Side-chain substitutions in a minibinder against a group II truncated hemoglobin

The target was a bacterial group II truncated hemoglobin, a compact member of the globin family. Its binding site combined several helices and loops in a largely nonpolar surface.

Target sequence: MSEATASTPQSLYDLLGGEPEATNQIRDIVEAFYDVMDSDENAKTIRLMHPKDLTSSREKLFMFLTGWTGGPQLYIERYGHPFLRRRHLPFKIGEEERDQWIYCMTKGMLHLKMEEAKIKALLNALYPIADFMRNQ

The starting design was a three-helix minibinder of 71 residues: MLNFMDALRLSTNNPEAMKIMMKLMIYMDKMQEKIEKAEKTSPKEAERLKAEMAKGEKKYIKLIEKALKSN

Computed backbone of the complex, before any changes:
Amino acid sequence: MSEATASTPQSLYDLLGGEPEATNQIRDIVEAFYDVMDSDENAKTIRLMHPKDLTSSREKLFMFLTGWTGGPQLYIERYGHPFLRRRHLPFKIGEEERDQWIYCMTKGMLHLKMEEAKIKALLNALYPIADFMRNQ
Amino acid sequence: MLNFMDALRLSTNNPEAMKIMMKLMIYMDKMQEKIEKAEKTSPKEAERLKAEMAKGEKKYIKLIEKALKSN
């Protein structure tokens, strides 16, 4: 397999080291993300949109990101199609909520001391999805 | 053919593909609404709509694949 080129780019999952290293990294990212959301005043708005117990949220995001990055399709196998916009319609998702979501991802990955190139690659791919979820 | 998650991931850095992906998501949301309404009155219609939604999803993903290949 050639190095990541314009015609056959490597997946984000492969960038994170492939199975099992990438799966473990994604789990660490999700845990750090929600730890930031649960404790950081700058994430209060999106924290209030989540239940008191974040266990289910942590599991779902881990399964989603593992599949989305190019790893095993854990989310679809368990829950089927994610219906991302429809599931978020009851909530006000504006620029503030998008930015807080990205903030939690950024701070979590920095806390894990992840390589800057990997952080940038993940954030560049995540931002359009987070922005697409806006309904404001 | 790409699965939904791969299509979503690969579309994020391709504006044409992302435009089609947005249309796919809206399409599936509308179909899911129809399915939920049908489940209340006609389980057979709900199942027909689920099959229709799956066929539509495949059509959109093929269009996304074309857009990704062009760029």
């Amino acid at each position: 397999m050639s190095e990541a080129t314009a015609s056959t780019p490597q997946s984000l999952y492969d960038l994170l080291g492939g199975e099992p290293e990438a799966t473990n990294q994604i789990r660490d990212i999700v845990e750090a993300f929600y730890d930031v959301m649960d404790s950081d005043e700058n994430a209060k708005t999106i924290r209030l949109m989540h239940p008191k117990d974040l266990t289910s949220s942590r599991e779902k995001l881990f399964m989603f990101l593992t599949g989305w990055t190019g790893g095993p399709q854990l989310y679809i196998e368990r829950y089927g199609h994610p219906f991302l916009r429809r599931r978020h319609l009851p909530f006000k998702i504006g620029e503030e909520e998008r930015d807080q979501w990205i903030y939690c991802m950024t701070k979590g990955m920095l806390h894990l001391k992840m390589e800057e190139a990997k952080i940038k690659a993940l954030l560049n791919a995540l931002y359009p999805i987070a922005d697409f979820m806006r309904n404001q | 053919m790409l699965n939904f998650m791969d299509a979503l991931r690969l579309s994020t850095n391709n504006p044409e593909a992302m435009k089609i992906m947005m249309k796919l998501m809206i399409y599936m949301d509308k179909m899911q609404e129809k399915i939920e309404k049908a489940e209340k009155t006609s389980p057979k219609e709900a199942e027909r709509l689920k099959a229709e939604m799956a066929k539509g999803e495949k059509k959109y993903i093929k269009l996304i694949e074309k857009a990704l290949k062009s760029n």

Binder helix 1 lay against a patch around target W68 and reached target H81, P82, P128 and I129. Helix 2 met target H81, F83, R86 and F132, and helix 3 also touched F83. All structures and binding effects described here, however plausible, were computed rather than measured.

1. The first candidate changed A to V at position 67, in binder helix 3, where the alanine had no lasting contact with the target. Grafting this substitution onto the starting design left its predicted grip about the same. The valine did not engage the target either, which probably explains the tie, and it was not kept.

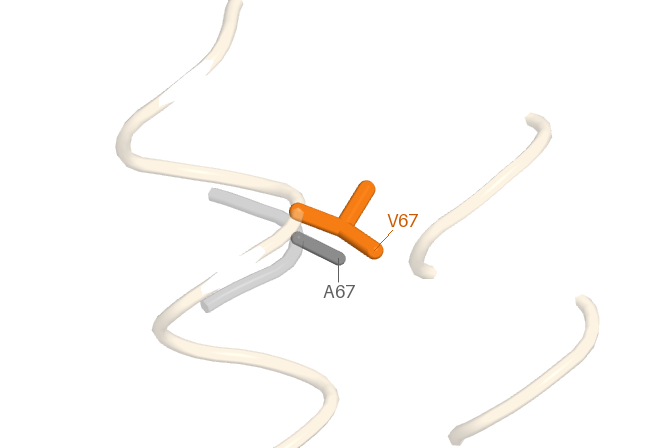
A to V at position 67, with the old side chain gray and the new one orange; target residues, blue in the close-ups, are too distant to appear here. Here and below, any dashes link polar atoms that lie close in one sampled model; the text follows the consensus of the predictions, so the two can differ.

2. R was changed to T at position 9, in helix 1. The arginine had rested against target L12, W68 and T69 and hydrogen-bonded to the backbone of W68 and T69. The predicted effect on binding was strongly negative. The candidate could not be placed reliably on the target, but threonine was probably too short to replace those interactions. R9 stayed.

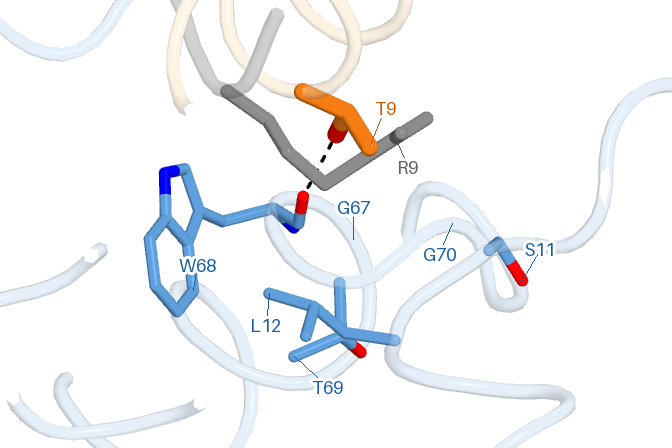
R to T at position 9, with target L12, W68, T69 and their neighbors.

3. This candidate combined F to I at position 4, in helix 1, with D to E at position 29, in helix 2. The phenylalanine had touched target H81 and P82, and the aspartate target R86. In predicted binding, the advantage went to the best design so far. With no dependable model of the complex and both substitutions made together, neither could be singled out. Both were dropped.

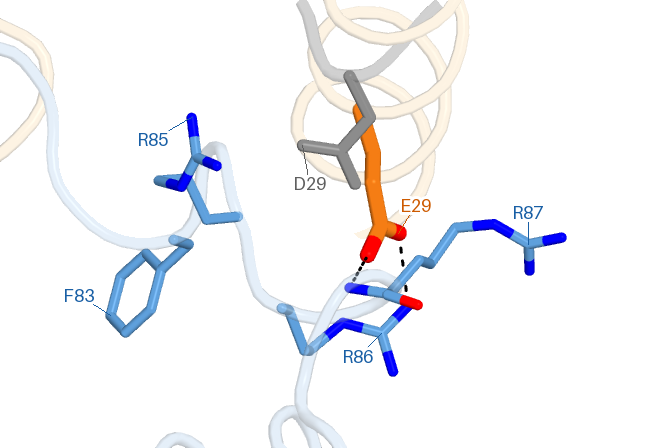
D to E at position 29, with target F83, R85, R86 and R87.

4. Consider Q to Y at position 32, in helix 2, with M to V at position 53, in helix 3. Both original residues had leaned on target F83, and the glutamine also on target R86. Relative to the best design so far, predicted affinity was lowered, and the pair was discarded. The binding geometry was uncertain, so crowding by tyrosine and lost reach with valine remained only possibilities.

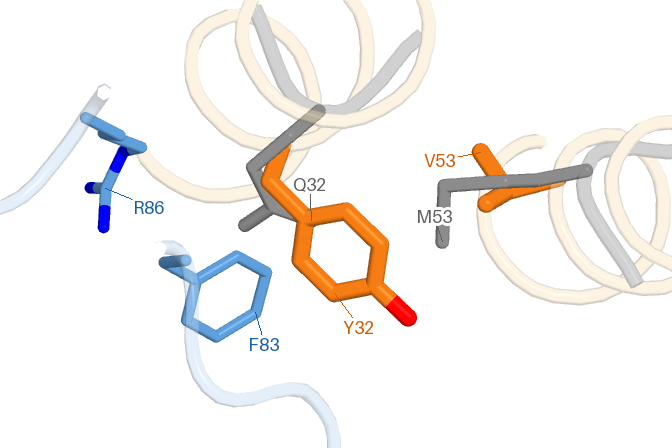
Q to Y at position 32 and M to V at position 53, with target F83 and R86.

5. D was changed to Y at position 29, where the aspartate lay against target R86. When this substitution was applied, computed binding went down sharply, and no trustworthy arrangement of the complex emerged. A small acidic side chain plausibly suited the positive arginine better than a bulky ring did. D29 stayed.

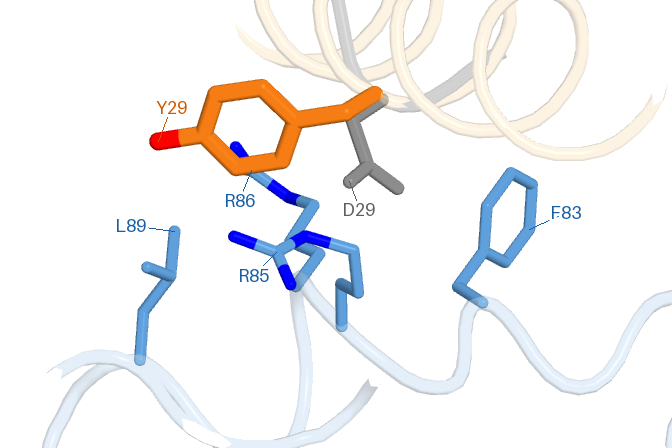
D to Y at position 29, overlaid on the earlier design's pose, with target F83, R85, R86 and L89.

6. M was changed to K at position 22, in helix 2, where the methionine touched target F132. The substitution rendered the binder more potent in predicted binding. Lysine touched the same ring, so the contacts did not explain the gain. Perhaps its hydrocarbon stem preserved the packing while its charged tip favored water. This candidate became the best design so far.

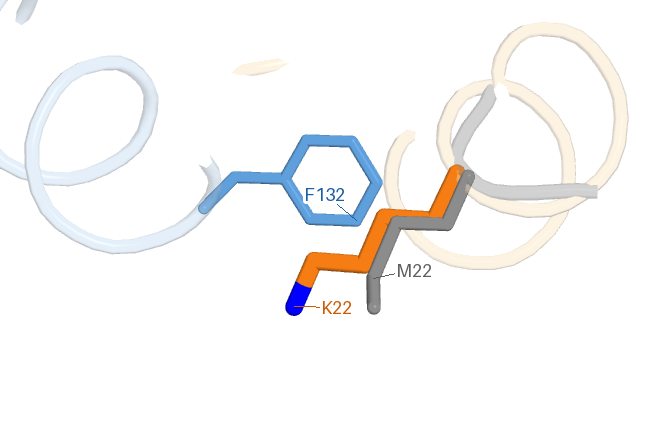
M to K at position 22, with target F132.

7. M was changed to W at position 18, in helix 2, where the methionine only grazed target P128. Grafting this onto the best design so far greatly improved its predicted grip. The tryptophan lay against target P128, I129 and F132, and binder I26 now reached F132 too. The broad indole ring probably covered this nonpolar patch more fully than a slender methionine could. W18 was carried forward with K22.

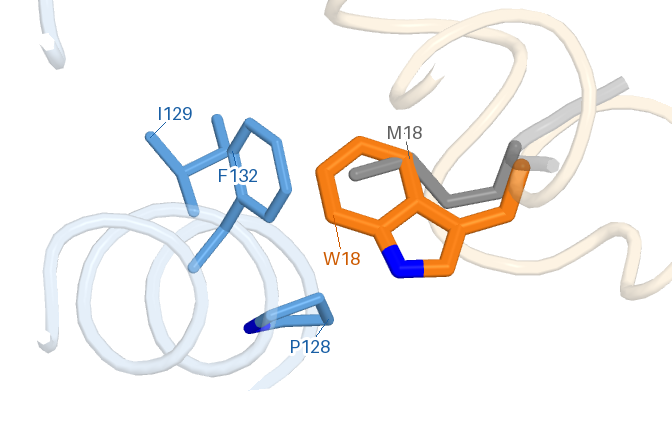
M to W at position 18, with target P128, I129 and F132.

8. L was changed to F at position 8, in helix 1, where the leucine sat against target W68 and I129. The modelled effect on binding was negative. Phenylalanine kept those partners and added target F64 and L84, so a longer list of contacts did not mean a better fit. The rigid ring may have crowded a space that suited leucine, and L8 was retained.

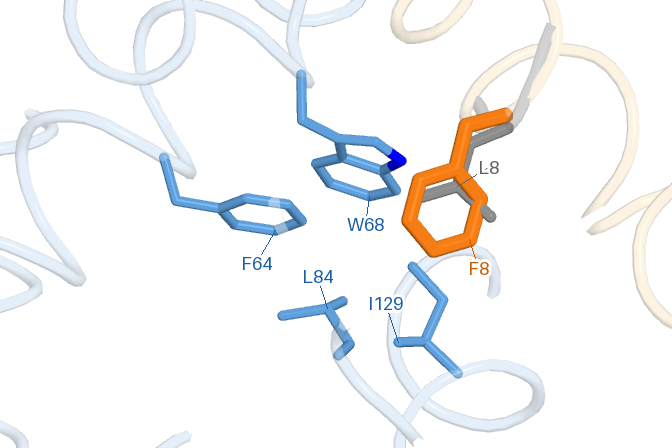
L to F at position 8, with target F64, W68, L84 and I129.

9. Q was changed to I at position 32, where the glutamine met target F83 and R86. Against the best design so far, predicted binding was roughly a tie. Isoleucine touched the same residues, suggesting that the glutamine's amide was not essential there. The substitution was not adopted.

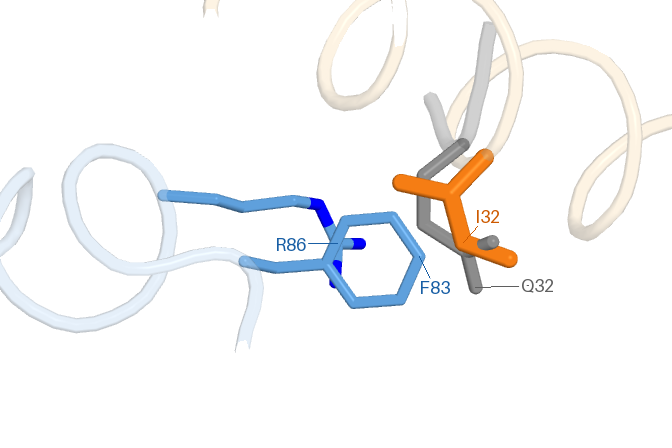
Q to I at position 32, with target F83 and R86.

10. Consider E to T at position 45, a helix 3 site with no persistent target contact. Predicted affinity was neither appreciably raised nor lowered. Threonine also stayed clear of the target, so the lost charge presumably mattered little. E45 remained.

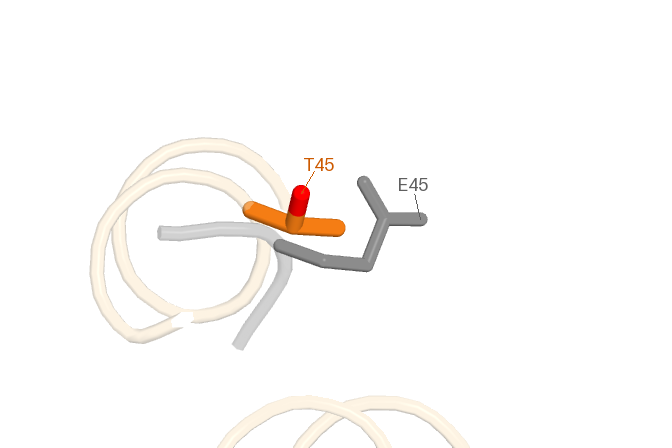
E to T at position 45, with no target residue near enough to draw.

11. T was changed to V at position 12, in helix 1, where the threonine touched target P128 and I129. With this substitution applied, predicted binding went down. Valine kept those contacts and added target A125, but binder R9 lost touch with target L12. Exchanging a hydroxyl for a methyl group may have shifted how the helix sat, despite the similar shape. T12 stayed.

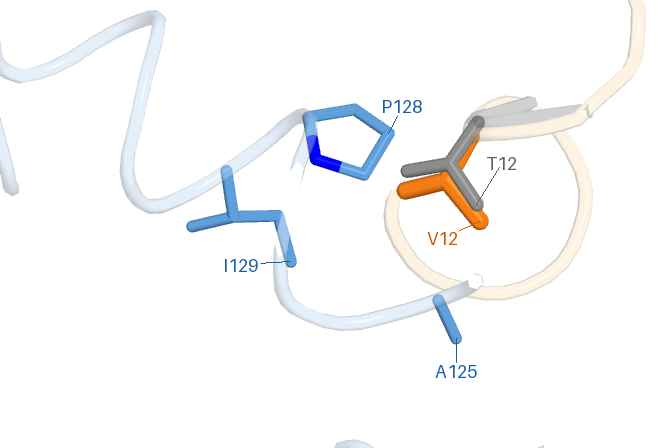
T to V at position 12, with target A125, P128 and I129.

12. R was changed to V at position 9, whose arginine contacted target L12, W68 and T69. This rendered the binder less potent in modelled binding, and R9 was retained. Valine still touched L12 and W68 but lost T69 and the backbone hydrogen bonds. Together with the earlier threonine, this suggested a need for arginine's reach and hydrogen-bond donors.

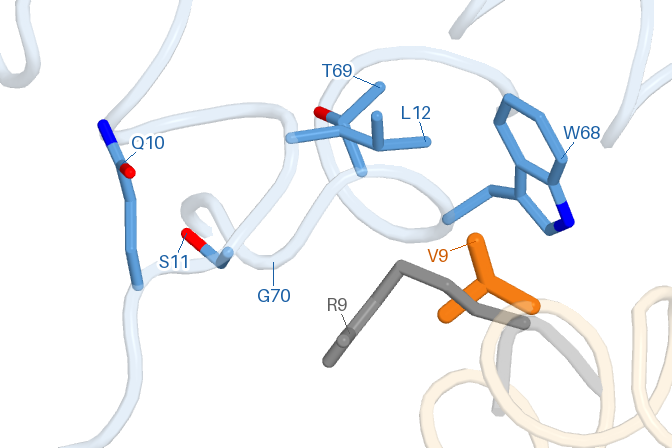
R to V at position 9, with target L12, W68, T69 and their neighbors.

13. This candidate paired F to M at position 4 with I to Q at position 26, in helix 2. The phenylalanine had lain against target H81 and P82, and the isoleucine against target F132. Grafting the pair onto the best design so far greatly loosened its predicted grip. Methionine kept only H81, and glutamine merely brushed F132. Either loss of nonpolar packing could have been responsible, and neither substitution was kept.

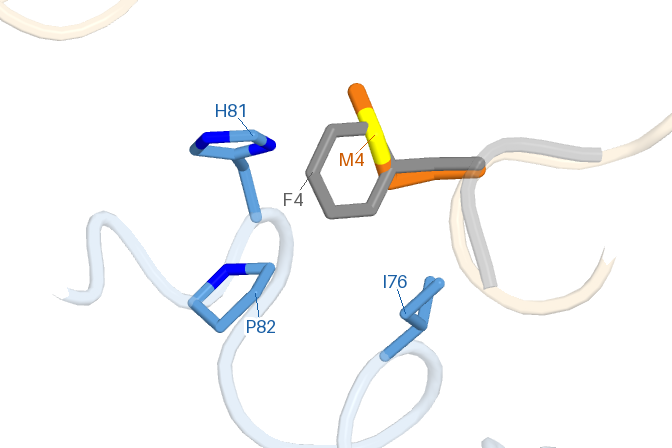
F to M at position 4, with target I76, H81 and P82.

14. W was changed to I at position 18, where the tryptophan covered target P128, I129 and F132. The predicted effect on binding was strongly negative. Isoleucine made no lasting target contact, and binder I26 lost F132, although binder M25 gained target L84 and R85. The smaller, branched side chain apparently could not span the patch, so hydrophobicity alone seemed insufficient. W18 stayed.

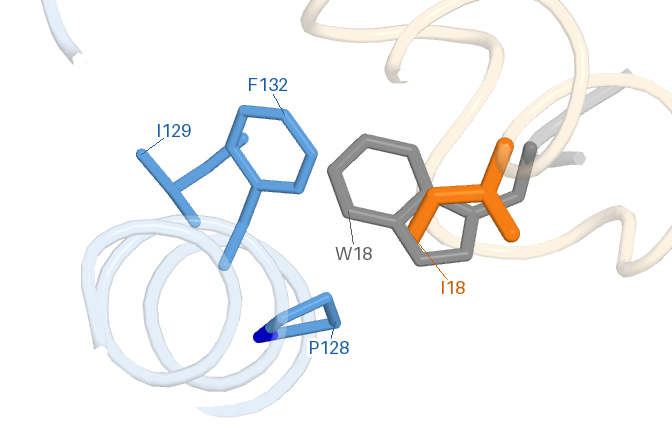
W to I at position 18, with target P128, I129 and F132.

15. E to D at position 33, in helix 2, came with E to Q at position 57, in helix 3. The glutamates had only skimmed target R86 and H81, respectively. Against the best design so far, the advantage in predicted binding went to the candidate. D33 formed a salt bridge with target R86, while Q57 had no regular target partner. The shorter acid may have positioned its charge better, but neither substitution was tested alone. Both were carried forward.

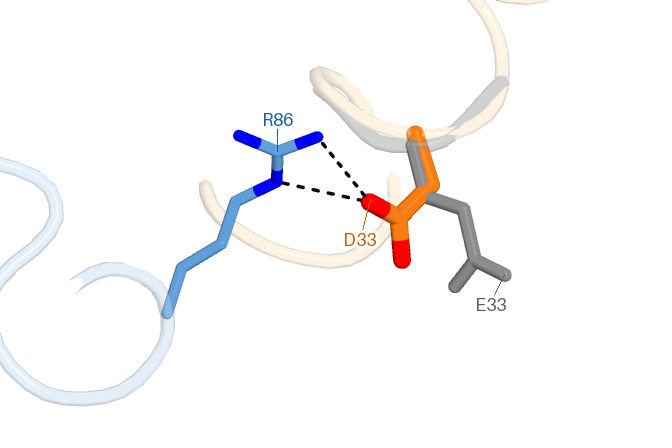
E to D at position 33, with target R86.

16. Consider F to T at position 4 with T to M at position 12. The phenylalanine had contacted target H81 and P82, and the original threonine target P128 and I129. Relative to the best design so far, predicted affinity was greatly lowered, and the pair was dropped. No reliable complex was obtained. Loss of the ring, added bulk at position 12, or both might have unseated helix 1.

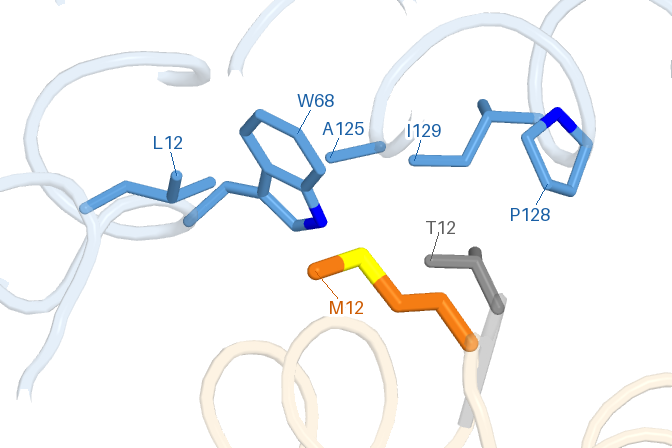
T to M at position 12, with target L12, W68, A125, P128 and I129.

17. W to M at position 18 and K to M at position 22 restored the starting residues there. The tryptophan had covered target P128, I129 and F132, and the lysine had touched F132. When both were applied, computed binding went down steeply. Each methionine touched only F132, and binder I26 lost its contact with that ring. The result agreed with the earlier separate gains from W18 and K22, which were retained.

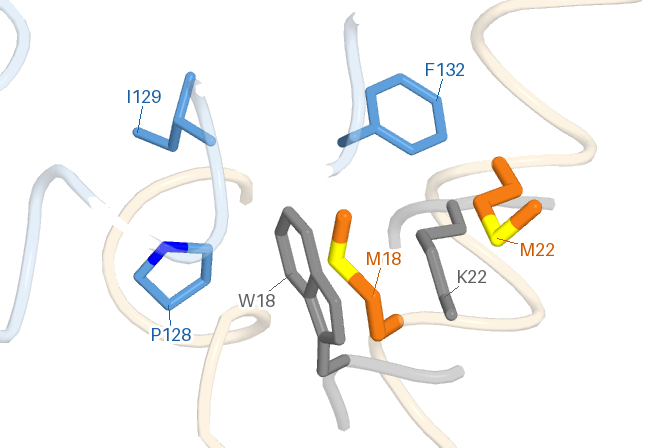
W to M at position 18 and K to M at position 22, with target P128, I129 and F132.

The best design overall was candidate 15: MLNFMDALRLSTNNPEAWKIMKKLMIYMDKMQDKIEKAEKTSPKEAERLKAEMAKGQKKYIKLIEKALKSN

It carried M to W at position 18, M to K at position 22, E to D at position 33 and E to Q at position 57. Its predicted binding was far better than that of the starting design, and its interface was modelled with confidence.

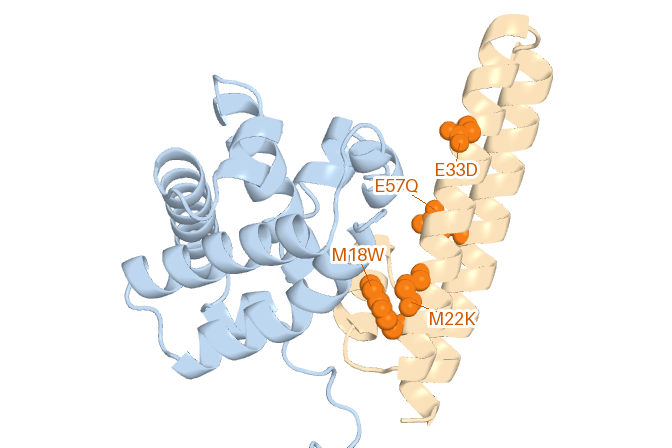
The final complex, with the target pale blue, the binder pale orange and the side chains that differ from the start as orange spheres.

On binder helix 1, the predictions favored leucine over phenylalanine at position 8, threonine over valine at 12, and an arginine at 9 able to hydrogen-bond to the backbone of target W68 and T69. Binder M5 nestled among target F64, W68, I76 and their neighbors, but was never varied. An aromatic F4 beside target H81 and P82 also appeared preferable, although it was only replaced in paired substitutions.

On helix 2, the predictions most clearly favored a large aromatic residue, W18, over target P128, I129 and F132, with binder K22, M25 and I26 gathered around F132. Binder M28, Q32 and, from helix 3, M53 covered target F83, and isoleucine served about equally at 32. The best design faced target R86 with the acidic D29, D33 and E36. Substitutions away from the interface, at binder positions 45 and 67, made little difference. The predictions argued against shortening the side chains at binder positions 9 and 18, and against introducing bulky rings at 8 and 29.